Side-chain preferences of an antibody Fv designed against YjgF

The target is the Acetobacter protein YjgF, annotated as a translation initiation inhibitor. The site combines a helical stretch carrying several phenylalanines and a few charged residues, neighboring strands, and a loop that joins the two regions. Everything said here about binding rests on a predicted score for the interface, and the structures are likewise computed, not measured.

Target sequence: MKDKTLTRNARSAASRPHVVQTMGGFVLEGLYAPQFRGMELADQCRAAFEEAVPLLEAHDLTLRDVSRIVCHIADADEFPASFPVFRQFFSTTSPGMTMMWLKNAPSSVPKIMIDLIINVPQDEELEAGAGF

Starting Fv: VH: EVQLVQSGAEVKKPGSSVKVSCKASGYIFTIFLISWVRQAPGQGLEWMGVINPYDGNTNYAQKFQGRVTITADESTSTAYMELSSLRSEDTAVYYCARLELIQIDALDYWGQGTLVTVSS VL: NFMLTQPHSVSESPGKTVTISCTRSSGSIGKLVVQWYQQRPGSAPTTVIYENTVRPSGVPDRFSGSIDSSSNSASLTISGLKTEDEADYYCQSTDFRNPVMVFGGGTKLTVL

Numbering runs sequentially along each chain, and antibody residues are marked heavy or light. At the start, heavy CDR-H1 and CDR-H2 lie against target strand residues R68, G96 and M97. CDR-H3 and the light chain cover the target's helical face from A76 to R87, where light E51 forms a salt bridge with R87. Each variant is built on and compared with the working design, meaning the best one so far.

1. Light F96V + light R97L changes adjacent CDR-L3 residues. The phenylalanine nestles among target A76, F79, P80, F83 and W101, while the arginine forms a salt bridge with target D77. Computed binding goes down sharply, and no reliable pose emerges. Losing either the large ring or the charge pair could be responsible.

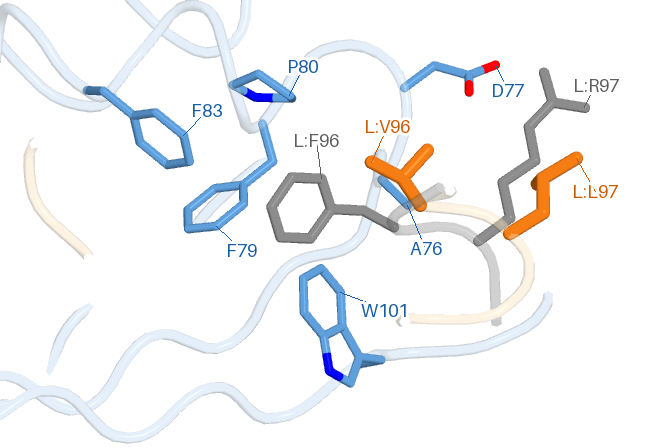
Light F96V + light R97L laid onto the earlier pose near target D77, F79, F83 and W101, with old side chains gray, new ones orange and target residues blue. Dashes in these pictures mark polar contacts in a single prediction; some don't hold up in repeat predictions, and the text doesn't count them.

2. Heavy N52D puts an acid in place of a CDR-H2 amide that hydrogen-bonds to the backbone of target M97. The variant is far inferior by the score and cannot be placed with confidence. Aspartate has nearly the same shape, so the likely trouble is its charge or its inability to donate a hydrogen bond.

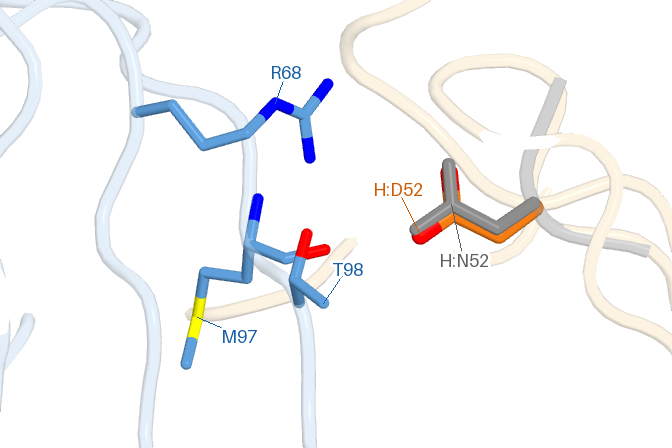
Heavy N52D laid onto the earlier pose beside target R68, M97 and T98.

3. Heavy I102F enlarges a CDR-H3 residue that rests against target F86. This is predicted to diminish binding greatly. There is no dependable pose to inspect, but a rigid ring may be too bulky for the space that isoleucine fills.

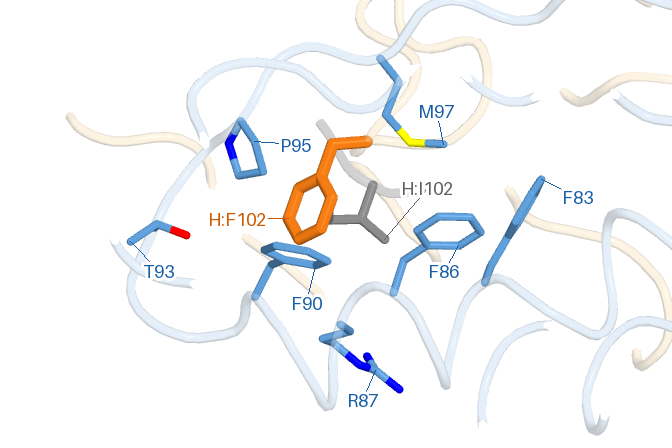
Heavy I102F among target F83, F86, F90, P95 and M97.

4. Light P99F replaces a CDR-L3 proline that touches target W101. The mutation is computed to be favorable and enters the working design. Phenylalanine reaches both target M99 and W101, and the pose shifts: heavy L101 meets target F83, while light F96 trades target A76 for M99 and gains a backbone hydrogen bond to target W101. Fuller coverage of this hydrophobic patch probably explains the gain.

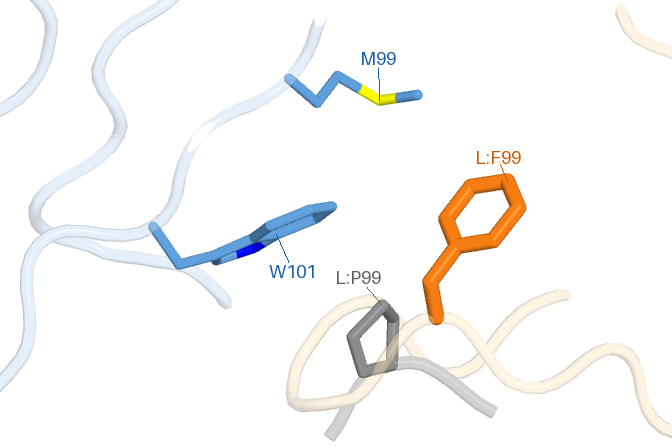
Light P99F beside target M99 and W101.

5. Light F99M swaps that new ring, lying on target M99 and W101, for a flexible chain. Computed binding goes down, so phenylalanine stays. Methionine touches the same residues, but heavy L101 loses target F83. The flat ring may be better at holding the surrounding interface in position.

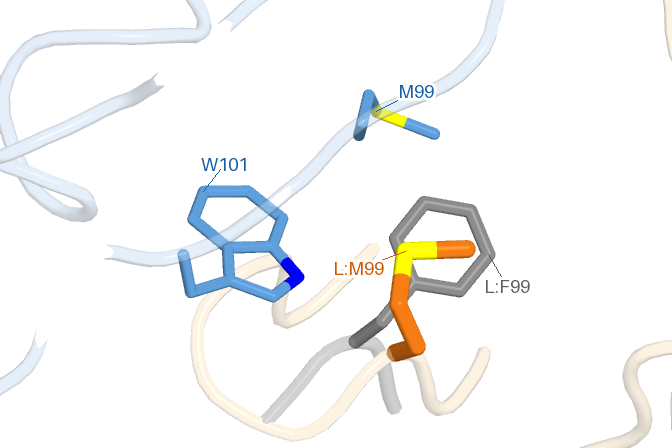
Light F99M beside target M99 and W101.

6. Heavy N52Y exchanges the asparagine bonded to the target M97 backbone for an aromatic residue. It is computed to be strongly unfavorable, with no trustworthy pose. Tyrosine can donate a hydrogen bond, but its hydroxyl probably sits much too far out to stand in for the short amide.

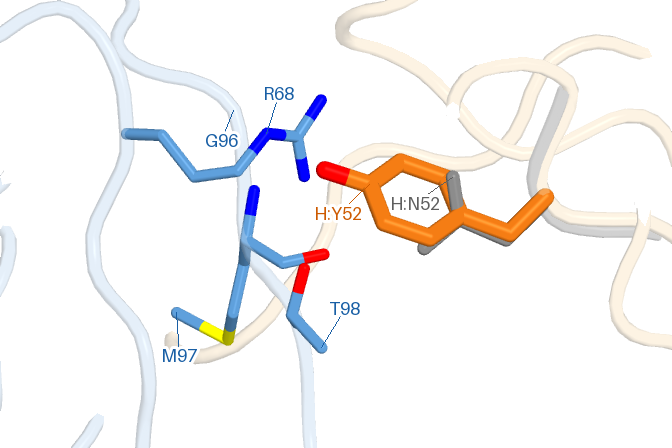
Heavy N52Y laid onto the earlier pose near target R68, G96, M97 and T98.

7. Heavy F29M alters a CDR-H1 residue with no consistent target contact. Predicted binding is essentially unchanged, and the working design keeps phenylalanine. Methionine does not engage the target either, which fits a position outside the interface.

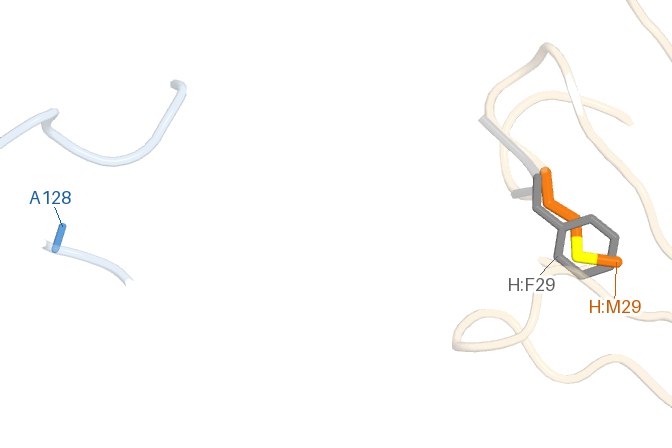
Heavy F29M with target A128.

8. Heavy N52D + heavy Y54R changes both the amide that meets the target M97 backbone and the CDR-H2 tyrosine that leans on target R68. By the score, the pair is far inferior, and its pose is uncertain. Arginine might be repelled by target R68, but heavy N52D was already very damaging alone in variant 2, so the second mutation's effect is unknown.

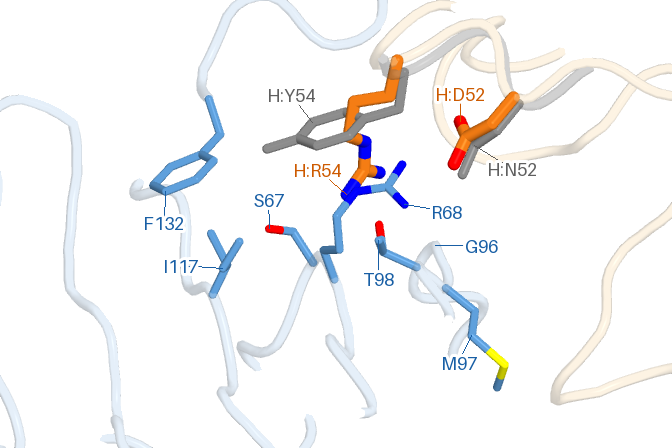
Heavy N52D + heavy Y54R laid onto the earlier pose near target S67, R68, M97 and T98.

9. Heavy T30V + heavy I104Y involves a CDR-H1 threonine whose backbone hydrogen-bonds to target R68 and a CDR-H3 isoleucine that grazes target R87. Computed binding holds level, and neither mutation is kept. Valine preserves the bond, as is reasonable for a main-chain interaction, and tyrosine still only brushes target R87.

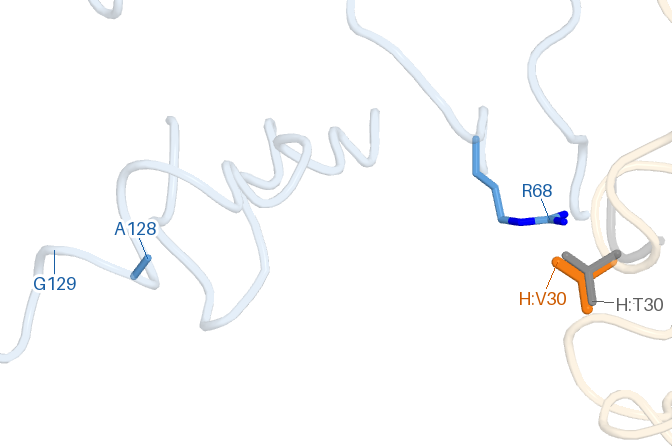
Heavy T30V near target R68, A128 and G129.

10. Heavy T30N + heavy N52Q revisits the residues bonded to target R68 and M97, respectively. The combination is predicted to diminish binding. Heavy N30 retains its backbone bond, whereas heavy Q52 only skims target M97, T98 and M99. Glutamine's extra methylene plausibly misplaces the amide, although this pair does not isolate that effect.

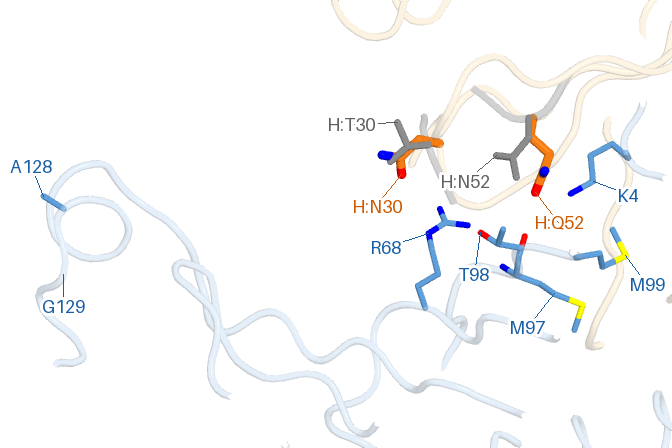
Heavy T30N + heavy N52Q near target R68, M97, T98 and M99.

11. Heavy I31N makes a CDR-H1 position polar where isoleucine currently lies against target S94 and G96. Computed binding goes up, and the mutation is carried forward. Asparagine hydrogen-bonds to the backbone of target S94 and fits against P95 and G96. This junction of loop and strand seems to offer backbone groups that a hydrocarbon side chain cannot satisfy.

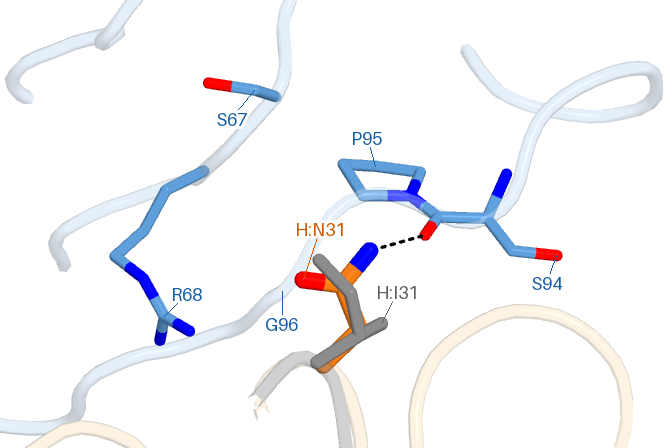
Heavy I31N beside target S94, P95 and G96.

12. Heavy N31Y + light R97E replaces the asparagine bonded to target S94 and reverses the charge of the arginine touching target D77. The result is computed to be very unfavorable. Tyrosine contacts target S67, S94, P95 and G96 without the hydrogen bond, and glutamate contacts target A76 instead of D77. Both the missing bond and repulsion between the acids could contribute.

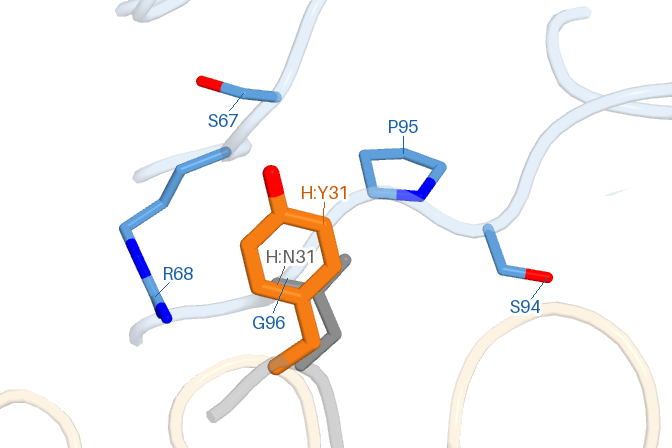
Heavy N31Y beside target S67, S94, P95 and G96.

13. Heavy I102L + light F96I alters the isoleucine on target F86 and M97 and the ring among target F79, P80, F83 and W101. Computed binding goes down steeply. Leucine keeps the same partners, but light I96 loses target F79 and F83 and sits on P80, M99 and W101. Light V33 picks up target F83 as heavy L101 loses it, and heavy Q103 gives up its bonds to the target F90 and T93 backbone. The lost ring is a likely contributor, though neither mutation is tested alone.

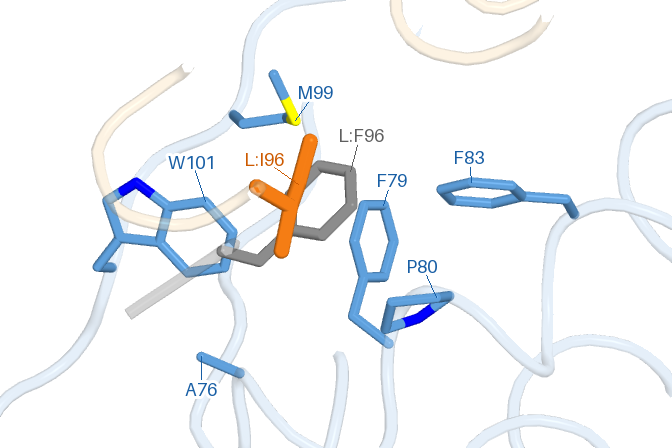
Light F96I among target F79, P80, F83, M99 and W101.

14. Heavy L33Y + heavy D105P changes a CDR-H1 leucine that just reaches target M99 and a CDR-H3 aspartate set against target F83. This variant is superior by the score and becomes the working design. Tyrosine lies on target M99 and hydrogen-bonds to its backbone, while proline keeps the F83 contact. Heavy N52 gains a bond to target T98 and light R97 regains its salt bridge with target D77, though heavy N31 loses target P95. The new tyrosine bond and the removal of a charge beside a hydrophobic ring may both help.

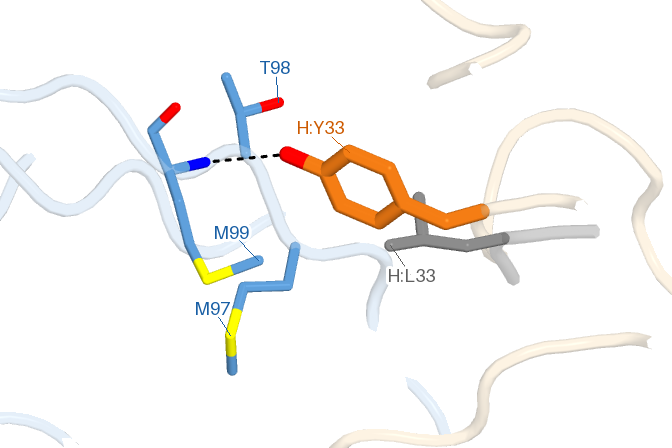
Heavy L33Y beside target M97, T98 and M99.

15. Light I29K adds a positive charge at a CDR-L1 position lacking any stable target contact. The change is computed to be neutral and is not adopted. Lysine makes only glancing contact with target D77, and a new bond between the backbones of light K31 and target D77 brings no evident benefit.

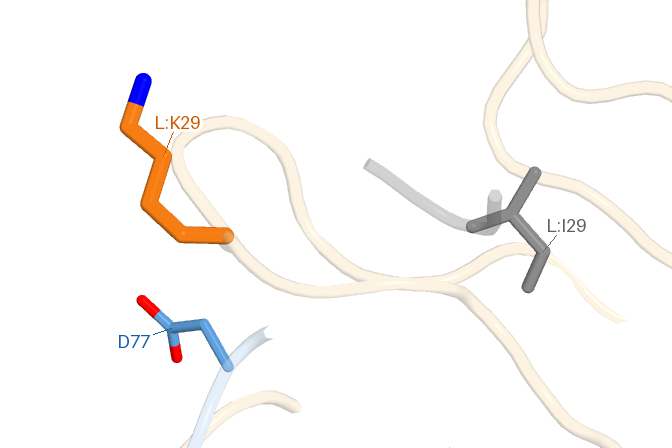
Light I29K near target D77, with the old binder laid onto the new pose.

16. Heavy E100D shortens a CDR-H3 acid that has no regular partner on the target. Predicted binding stays about the same, so glutamate remains. Aspartate also lacks a partner, but heavy I102 gains target F90, and heavy Q103 trades its bond to the target T93 backbone for bonds to target S94 and the S91 backbone. The two arrangements appear roughly equivalent.

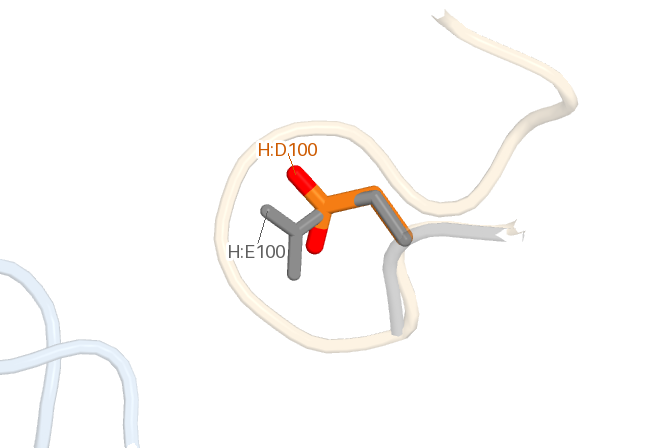
Heavy E100D, with no target residue close enough to be drawn.

17. Heavy L101Y puts a ring where a CDR-H3 leucine contacts target F83, M97 and M99. The two are comparable by the score, and leucine is retained. Tyrosine covers the same residues. Heavy I102 adds contacts with target R87 and F90 and a backbone bond to R87, while heavy Q103 loses its bond to target T93. Leucine apparently fills this patch well enough already.

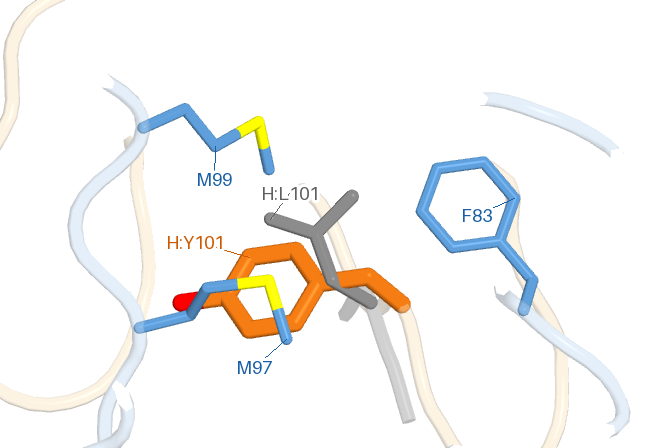
Heavy L101Y against target F83, M97 and M99.

The best design overall is variant 14, carrying heavy I31N + heavy L33Y + heavy D105P + light P99F. It is far superior to the start by the score, and its interface is predicted with confidence.

Final Fv: VH: EVQLVQSGAEVKKPGSSVKVSCKASGYIFTNFYISWVRQAPGQGLEWMGVINPYDGNTNYAQKFQGRVTITADESTSTAYMELSSLRSEDTAVYYCARLELIQIPALDYWGQGTLVTVSS VL: NFMLTQPHSVSESPGKTVTISCTRSSGSIGKLVVQWYQQRPGSAPTTVIYENTVRPSGVPDRFSGSIDSSSNSASLTISGLKTEDEADYYCQSTDFRNFVMVFGGGTKLTVL

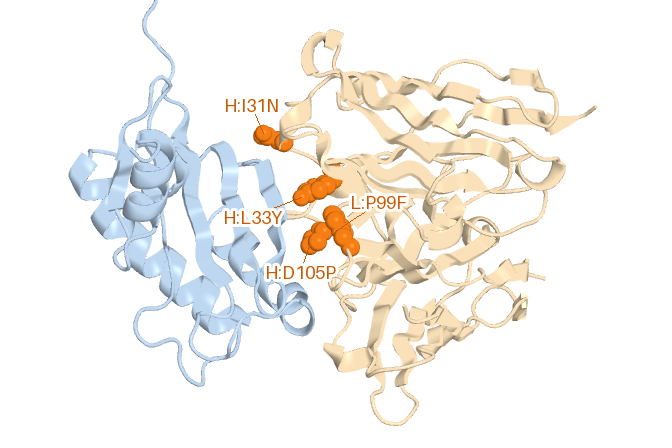
The whole final complex, with the target pale blue, the binder pale orange and side chains that differ from the start as orange spheres.

Against this target, the predictions favor hydrophobic coverage of the helical face and the adjoining strand. That means phenylalanine at light 99 against target M99 and W101, leucine or tyrosine at heavy 101, and isoleucine rather than phenylalanine at heavy 102 beside target F86. Paired mutations also point, less directly, to light F96 against target F79 and F83, uncharged heavy P105 by target F83, and positive light R97 opposite target D77.

Along the target's loop and strand, the predictions favor well-placed hydrogen-bonding groups: asparagine at heavy 31 for target S94, asparagine at heavy 52 beside target M97 and T98, and probably tyrosine at heavy 33 for the target M99 backbone. They argue against an acid or a larger side chain at heavy 52 and, with the same caution about pairs, against shrinking light F96 or reversing the charge of light R97. The substitutions tried at heavy 29, 100 and 104 and light 29, which hardly meet the target, leave computed binding much as it was.